# Minibinder mutants against CopC

The target was the copper resistance protein CopC from Parvularculaceae.

Target sequence: MKRLLIGALAAAMITAGPAAAHVTIKSSNIEQGRVYDASPENSVPENLEISFSGDVGLAEIRLETTAGETIELEYVKPKEFLSEFVIPLPSLADGSYVFHWRALAKDGHAMNGKIEFSVR

Starting binder sequence: SKEEERIALAFHLAGMELLEEMRKQGVSPEEIEKVKRFIDTTPPEEYKKGYEYLQMLMRELKAAQ

Co-folded model of the target and the binder:
């Protein structure tokens, strides 16, 4: 295993500020806990579409199975603040998935979240 | 300000890229957690210095290949 020297760089202790109450997920076409299947009316979307209540910097996205297998996404994170993101999804086998995200509000607060869903 | 917004986004993007590279190279969970903690606890006034530190760690990680 490789080790990095996290050295003498002093990180100032910070108090967690107010939660990022200024920016929240406004909508997502994948709903927390949703179970998709092969039917036309309940198939997994081709794109994950996320809308936030305001502009955010999307710092991280990651899709994995609940067993911990990373699913590669063909998406380049924008280097600007936006309120809407369209993230192409690959074909997904039957299983349970976790989509992780990290967003930075313009006021400096970082937020993390996840969307869990399944395909049967 | 827009400059502060750019620096903040650059810092967090660099941090996530480093964590991703650490995971790909099989870096120990202990070291990954230390970097996560650094990212999560760095105050905004230190983002510029923190960004340079994260870039240095990325360079060291790639040089060890």
């Amino acid at each position: 295993m490789k080790r990095l020297l996290i050295g003498a760089l002093a990180a100032a202790m910070i108090t967690a500020g107010p939660a990022a109450a200024h920016v929240t997920i406004k909508s997502s076409n994948i709903e927390q806990g949703r179970v998709y299947d092969a039917s036309p009316e309940n198939s997994v979307p081709e794109n994950l579409e996320i809308s936030f209540s305001g502009d955010v910097g999307l710092a991280e996205i990651r899709l994995e199975t609940t067993a911990g297998e990373t699913i590669e996404l063909e998406y380049v994170k924008p280097k600007e603040f936006l309120s809407e993101f369209v993230i192409p999804l690959p074909s997904l086998a039957d299983g349970s998935y976790v989509f992780h995200w990290r967003a930075l509000a313009k006021d400096g607060h970082a937020m993390n979240g996840k969307i869990e869903f399944s395909v049967r | 300000s827009k400059e502060e917004e750019r620096i903040a986004l650059a810092f967090h993007l660099a941090g996530m890229e480093l964590l991703e590279e650490m995971r790909k190279q099989g870096v120990s969970p202990e070291e990954i957690e230390k970097v996560k903690r650094f990212i999560d606890t760095t105050p905004p006034e230190e983002y510029k210095k923190g960004y340079e530190y994260l870039q240095m760690l990325m360079r060291e990680l790639k040089a060890a290949q």

All structures and effects on binding described here were computed, not measured.

## 1. Leu9→Lys/Pro43→Met

The starting binder served as the baseline. Its Leu9, in helix 1, lay against target Gly57, Lys79, Glu80 and Phe81, while its loop residue Pro43 met target Ile14.

Logged Leu9→Lys/Pro43→Met. Predicted affinity for the target: worsened. No reliable pose emerged. A charge may have been unwelcome where leucine had covered a nonpolar surface, though the loop change could also have contributed.

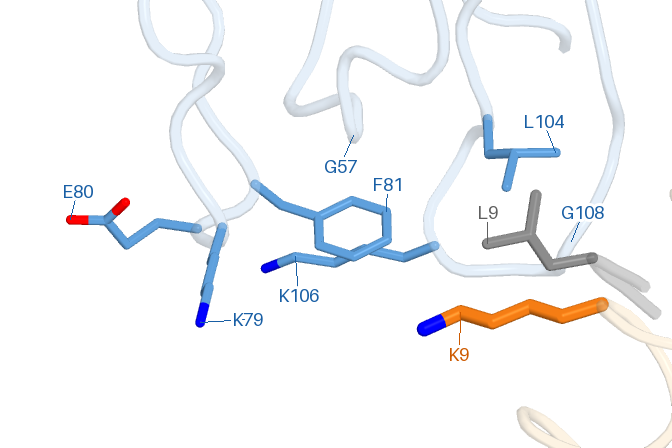
Binder Leu9→Lys near target Gly57, Lys79, Glu80 and Phe81, with the old side chain gray, the new one orange and target residues blue. In every panel, a dashed line is a polar contact in that particular model; some don't hold up in repeat predictions, and the text doesn't count them.

## 2. Glu5→Tyr/Thr41→Ile/Leu57→Tyr

Binder Glu5, in helix 1, rested on target Phe81 and Lys106. Binder Thr41 (helix 2) grazed target Ala11, Ala12 and Ile14, and binder Leu57 (helix 3) grazed target Leu4 and Leu5.

Modeling suggested that the mutant lost affinity. Its placement was uncertain, so contacts could not explain why, although tyrosine may have been too bulky at position 5.

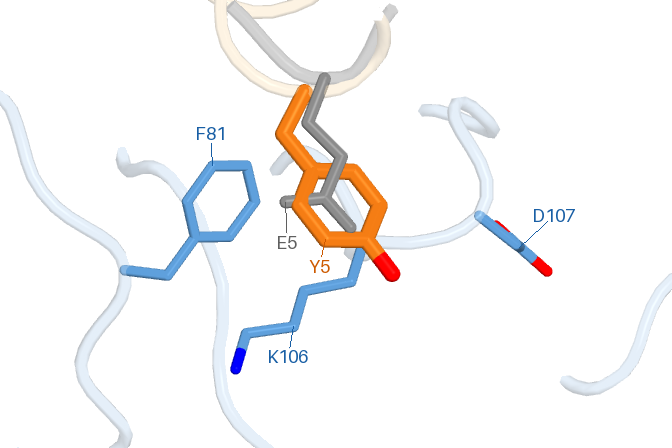
Binder Glu5→Tyr near target Phe81, Lys106 and Asp107.

## 3. Leu9→Thr/Tyr53→Val

Binder Leu9 sat against target Gly57 and the Lys79–Phe81 loop. Binder Tyr53, in helix 3, hydrogen-bonded to the backbone of target Leu5 and leaned on target Ile6 and Leu9.

Leu9→Thr/Tyr53→Val was a predicted loss for binding, with no dependable pose. Both replacements were shorter and probably left gaps, and valine had no hydroxyl to offer the backbone.

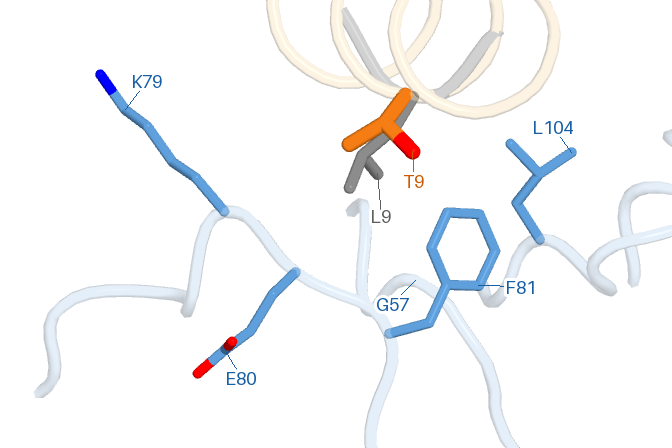
Binder Leu9→Thr, overlaid on the baseline pose, near target Gly57, Lys79, Glu80 and Phe81.

## 4. Ala14→Leu/Glu20→Ser

Neither Ala14 nor Glu20, both in binder helix 1, had a lasting target contact.

Logged Ala14→Leu/Glu20→Ser. Predicted affinity: about maintained, and the baseline stayed. The new residues made no steady contact either, but the pose moved. Binder His12 gained target Gly108, and binder Leu13 and Met16 gained target Leu104. Binder Leu13 left target Lys77, and binder Asp40 lost its salt bridge to target Arg102. These gains and losses may have canceled.

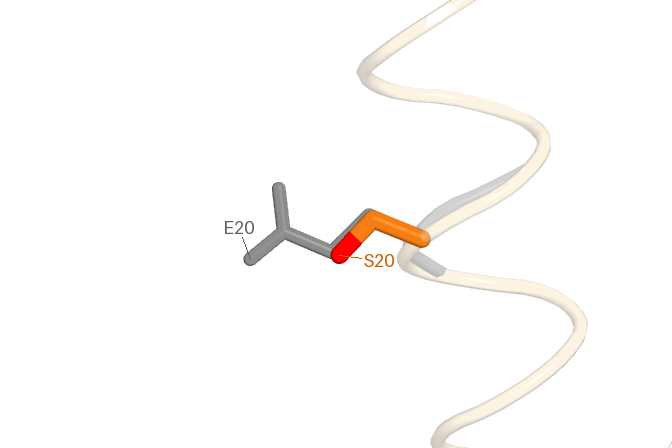
Binder Glu20→Ser, with the baseline overlaid on the mutant's pose and no target residue near enough to draw.

## 5. Gly26→Met/Val27→Trp

In the loop after binder helix 1, Gly26 had no steady partner and Val27 only brushed target Lys2.

Modeling suggested that the mutant roughly retained its affinity, and it was not adopted. Binder Met26 stayed free, while Trp27 spread over target Lys2, Arg3 and Leu4. In a shifted pose, binder Lys2 paired with target Glu80 and binder His12 met target Asp107 and Gly108. However, binder Glu5 left target Phe81 and Lys106, and binder Leu13 left target Lys77, apparently trading one set of contacts for another.

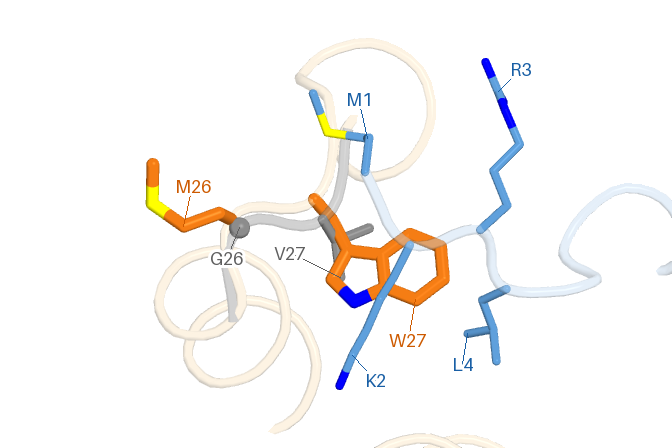
Binder Gly26→Met/Val27→Trp near target Met1, Lys2, Arg3 and Leu4, with the baseline overlaid on the mutant's pose.

## 6. Leu9→Arg/Glu31→Met

Binder Leu9 covered target Gly57 and Lys79–Phe81. Binder Glu31, in helix 2, lightly touched target Arg3, Leu4 and Ile6.

Leu9→Arg/Glu31→Met was a computed loss for binding, and the mutant could not be placed reliably. Arginine might have paired with target Glu80, but its long, charged side chain probably fitted poorly where leucine had sat.

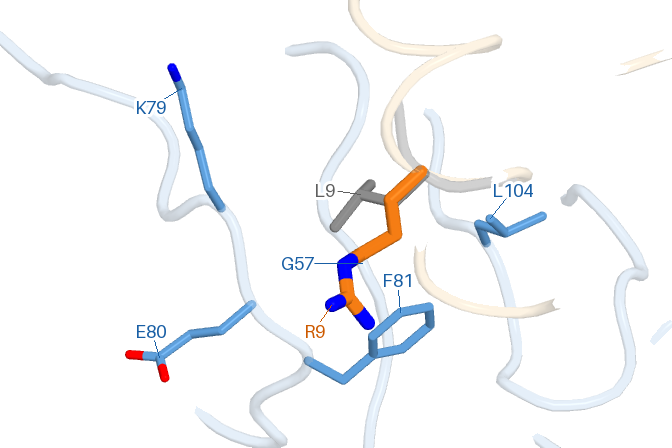
Binder Leu9→Arg, overlaid on the baseline pose, near target Gly57, Lys79, Glu80 and Phe81.

## 7. Glu4→Ala/Leu13→Gln

In binder helix 1, Glu4 had no stable contact, and Leu13 lay against target Ala59 and Lys77.

Logged Glu4→Ala/Leu13→Gln. Predicted affinity: greatly improved, making this the new baseline. Binder Gln13 kept leucine's contacts and added hydrogen bonds to the backbone of target Leu58 and Pro78. Binder Arg23 also gained a salt bridge to target Glu60, while Ala4 remained uninvolved. The amide probably satisfied backbone groups that leucine could only cover, although neither change was tried alone.

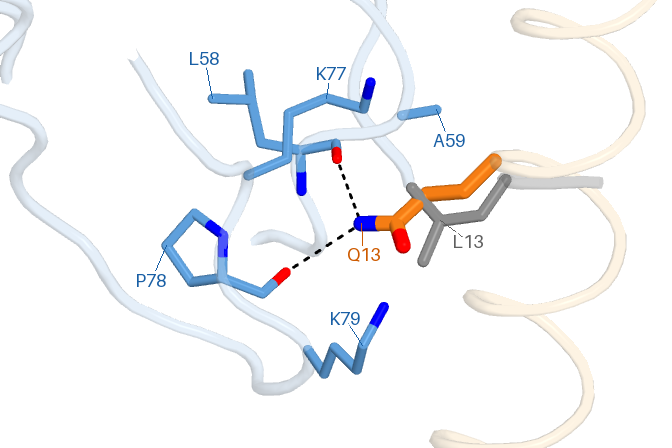
Binder Leu13→Gln near target Leu58, Ala59, Lys77, Pro78 and Lys79.

## 8. Arg6→Ala/Leu9→Val

Binder Arg6, in helix 1, skimmed target Lys79, beside the patch occupied by binder Leu9.

Modeling suggested that, upon Arg6→Ala/Leu9→Val, the binder lost much of its affinity. No credible pose remained. Valine is nonpolar but shorter than leucine and less suited to a helix, so hydrophobicity alone may not have been enough. The effect of losing Arg6 could not be separated.

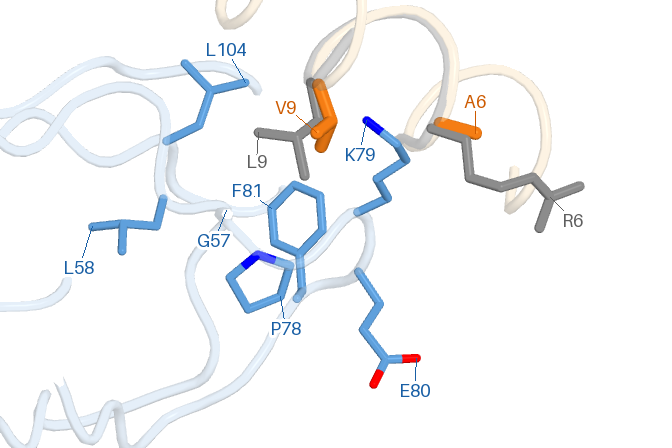
Binder Arg6→Ala/Leu9→Val, overlaid on the baseline pose, near target Gly57, Lys79, Glu80 and Phe81.

## 9. His12→Trp/Met16→Lys/Arg23→Tyr

Along binder helix 1, His12 touched target Leu104, and Met16 lay across target Ala59, Glu60 and Arg102. Binder Arg23 paired with target Glu60, close to the like charge of target Arg62.

The triple change was a large predicted loss for binding and gave no trustworthy pose. Tryptophan may have crowded the interface, lysine brought positive charge toward target Arg102, and tyrosine could not keep the salt bridge. Any of these could have mattered.

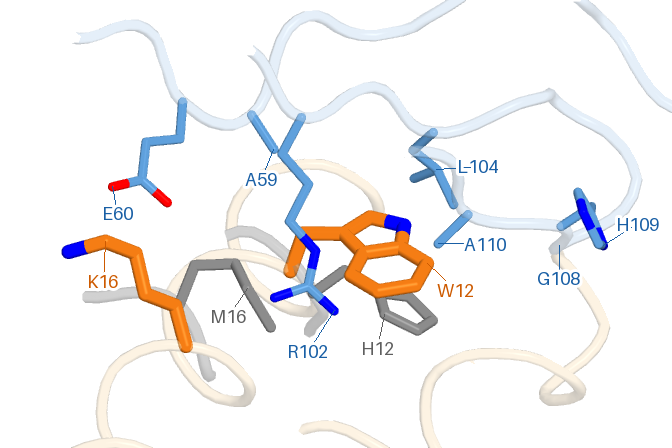
Binder His12→Trp/Met16→Lys near target Ala59, Glu60, Arg102 and Leu104.

## 10. Glu5→Gln/Glu17→Asp

Binder Glu5 rested on target Phe81 and Lys106. Binder Glu17, also in helix 1, formed a salt bridge with target Lys77.

Logged Glu5→Gln/Glu17→Asp. Predicted affinity: improved, and the mutant became the baseline. Both new residues kept the same partners, so the contacts did not explain the gain. A neutral amide may have been easier to bury against the phenylalanine, or the shorter acid may have held its bridge more firmly.

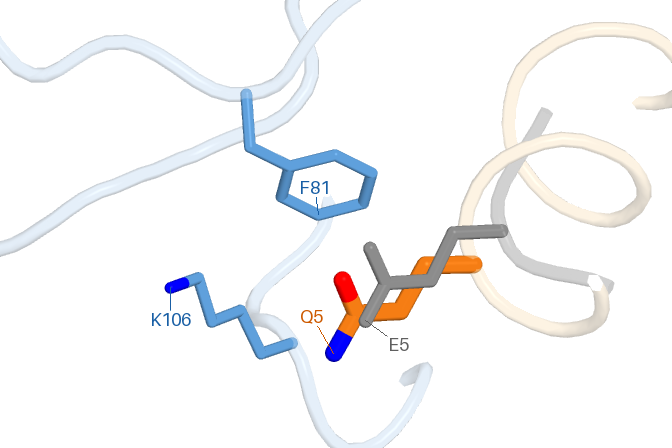
Binder Glu5→Gln near target Phe81 and Lys106.

## 11. His12→Gln/Gln13→Lys

Binder His12 contacted target Leu104. Binder Gln13 lay against target Ala59 and Lys77, hydrogen-bonding to target Lys79 and the backbone of Leu58 and Pro78.

Modeling suggested that the mutant lost affinity sharply, with no settled pose. Lysine at position 13 was the likelier cause, since it could not both donate and accept hydrogen bonds and would have faced target Lys77 and Lys79.

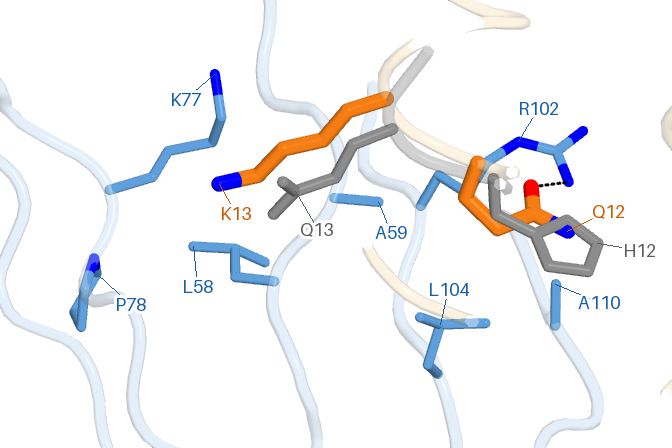
Binder His12→Gln/Gln13→Lys near target Leu58, Lys77, Pro78, Arg102 and Leu104.

## 12. Leu9→Phe/Gly26→Ile/Glu31→Gln

Binder Leu9 now touched target Leu104 as well as Gly57 and Lys79–Phe81. Binder Gly26 grazed target Met1 and Lys2, and binder Glu31 paired with target Arg3.

The combination was a large modeled loss for binding, leaving the pose unresolved. Phenylalanine may have been too big for a site that seemed to select for leucine's shape. Replacing the flexible glycine could also have strained the binder's loop.

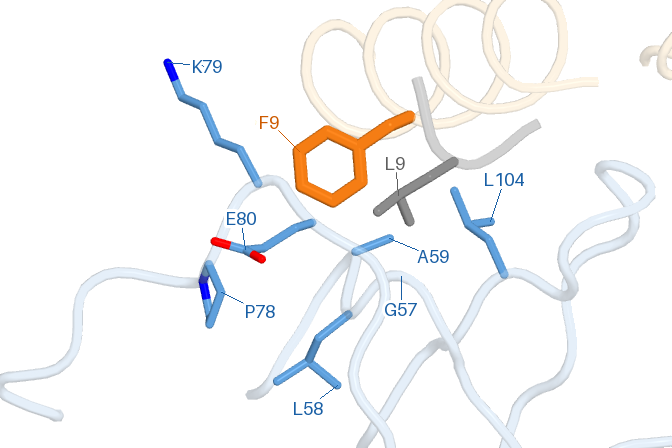
Binder Leu9→Phe near target Gly57, Lys79, Glu80 and Leu104.

## 13. Arg6→Glu/Glu20→Lys/Glu31→Lys

Binder Arg6 brushed target Lys79, binder Glu20 brushed target Arg62 and Thr70, and binder Glu31 was salt-bridged to target Arg3.

Logged all three charge reversals. Predicted affinity: worsened. The pose shifted, with binder Glu6 still barely reaching target Lys79 and binder Lys31 making no steady contact. Binder Lys20 formed a salt bridge with target Glu72, but nearby target Arg62 may have offset that attraction.

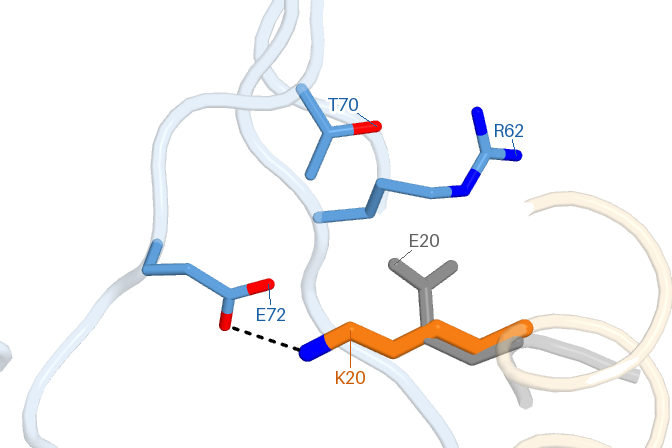
Binder Glu20→Lys near target Arg62, Thr70 and Glu72.

## 14. Thr42→His/Gln65→Met

Binder Thr42, in a loop, had no regular partner, and the binder's terminal Gln65 just reached target Lys2.

Modeling suggested that the mutant retained about the same affinity, so the baseline stood. Neither new residue held a target contact, and both positions were probably too peripheral to matter.

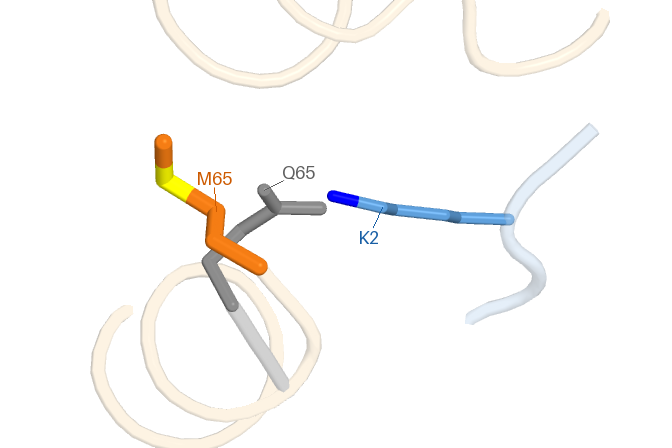
Binder Gln65→Met near target Lys2.

## 15. Pro43→Gln/Leu57→Val

Binder Pro43 lightly touched target Ala12, and binder Leu57 leaned on target Leu4.

Pro43→Gln/Leu57→Val was predicted to be roughly binding-neutral and was not kept. Binder Gln43 still grazed target Ala12, while the shorter Val57 lost its contact. The pose shifted and binder Thr41 settled against target Ala12, suggesting that contacts with the target's N-terminal stretch were easily exchanged.

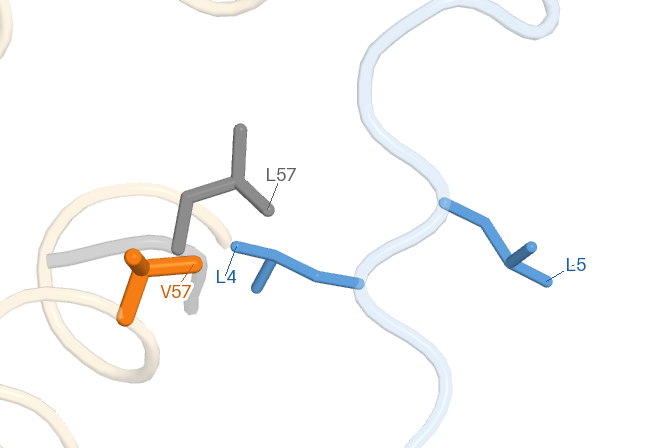
Binder Leu57→Val near target Leu4 and Leu5.

## 16. Ser28→Gly/Asp40→Ser

Binder Ser28, in a loop, touched target Met1 and shared a backbone hydrogen bond with target Lys2. Binder Asp40, in helix 2, formed a salt bridge with target Arg102.

Logged Ser28→Gly/Asp40→Ser. Predicted affinity: greatly worsened. Both positions lost their contacts, although binder Leu61 gained target Leu4. Glycine may have loosened the loop, and serine could not balance the arginine's charge. Mutant 4 had lost that bridge without clear cost, so the bridge alone was not a secure explanation.

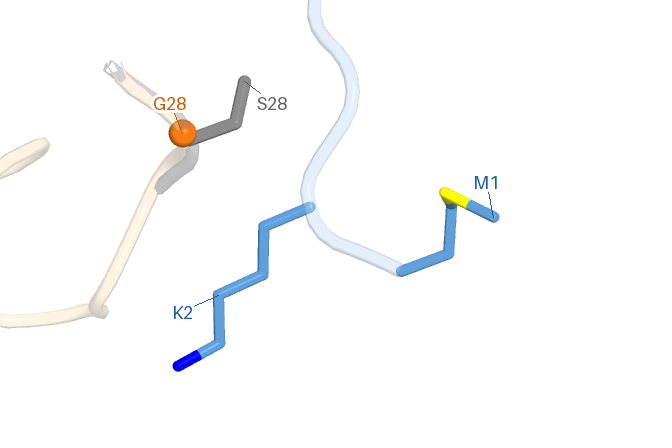
Binder Ser28→Gly near target Met1 and Lys2.

## 17. Gln5→Glu/Leu9→Lys/Lys34→Met

Binder Gln5 met target Phe81 and Lys106, and binder Leu9 sat among target Gly57, Lys79–Phe81 and Leu104. Binder Lys34, in helix 2, touched target Ile6.

Modeling suggested that the mutant suffered a large loss of affinity, and no pose was convincing. Glutamate at position 5 had been compatible with a defined interface earlier, so lysine in place of Leu9 was the main suspect, as in mutant 1.

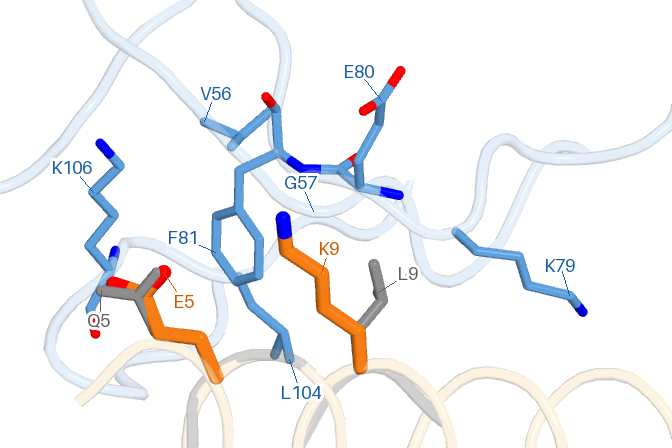
Binder Gln5→Glu/Leu9→Lys, overlaid on the baseline pose, near target Gly57, Lys79, Phe81 and Lys106.

## 18. His12→Gln/Glu31→Ala/Met56→Lys

Binder His12 rested on target Leu104, and binder Glu31 paired with target Arg3. Binder Met56, in helix 3, had no steady contact.

The triple change was a predicted gain for binding and became the baseline. In a shifted pose, binder Gln12 kept target Leu104 and hydrogen-bonded to target Arg102, while binder Ala31 and Lys56 held no contacts. The new bond plausibly helped, though its effect was not isolated. The result also pointed to Gln13→Lys as the problem in mutant 11 and suggested that the bridge to target Arg3 was dispensable.

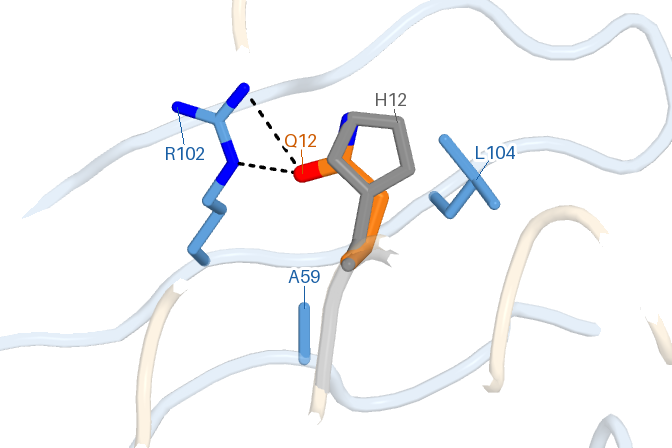
Binder His12→Gln near target Ala59, Arg102 and Leu104.

## 19. Lys36→Phe/Pro44→Ala

Neither binder Lys36, in helix 2, nor Pro44, in the following loop, had a lasting target contact.

Logged Lys36→Phe/Pro44→Ala. Predicted affinity: greatly worsened, with no reliable pose. Interface contacts did not account for this. An exposed aromatic ring or the loss of a rigid proline may have disturbed the binder's own structure.

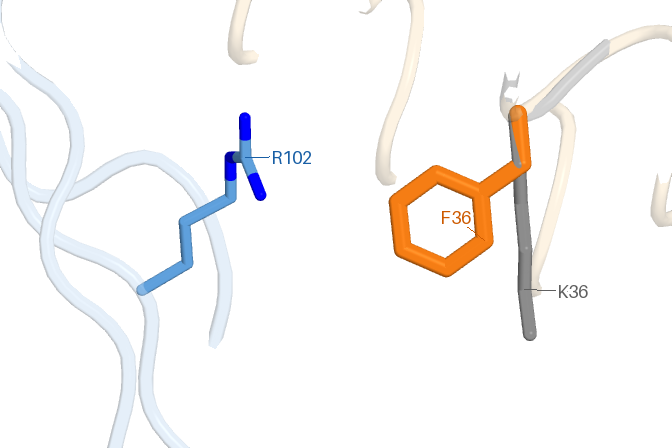
Binder Lys36→Phe, overlaid on the baseline pose, near target Arg102.

## Final design and target preferences

Mutant 18 was the best design, carrying Glu4→Ala/Glu5→Gln/His12→Gln/Leu13→Gln/Glu17→Asp/Glu31→Ala/Met56→Lys. It was predicted to bind far better than the starting binder, with a confidently modeled interface.

Final binder sequence: SKEAQRIALAFQQAGMDLLEEMRKQGVSPEAIEKVKRFIDTTPPEEYKKGYEYLQKLMRELKAAQ

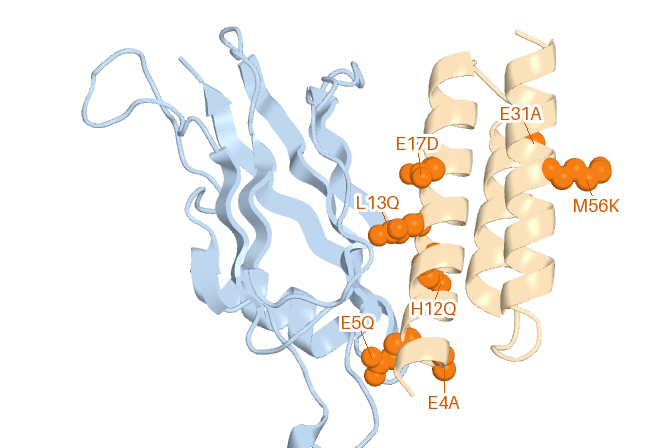
The final complex, with the target pale blue, the binder pale orange and side chains differing from the start as orange spheres.

The predictions favored an interface carried by binder helix 1. Leucine at position 9 fitted against target Gly57 and Lys79–Phe81, and methionine at 16 covered target Ala59, Glu60 and Arg102. Around these, the models favored neutral amides: binder Gln5 against target Phe81 and Lys106, Gln12 bonding to target Arg102, and Gln13 bonding to the backbone of target Leu58 and Pro78.

Salt bridges completed the modeled interface, pairing binder Asp17 with target Lys77, binder Glu20 with target Arg62, binder Arg23 with target Glu60, binder Lys24 with target Glu72, and binder Asp40 with target Arg102. Contacts with the target's N-terminal stretch were absent from the final interface.

Every mutant that replaced binder Leu9, whether with a charged, smaller or larger residue, was predicted to bind worse. The predictions also argued against lysine at binder positions 13, 16 and 20, aromatics at 5, 12 and 23, and the paired changes at 28/40 and 36/44. Because changes always came in combination, each of these preferences remained an inference.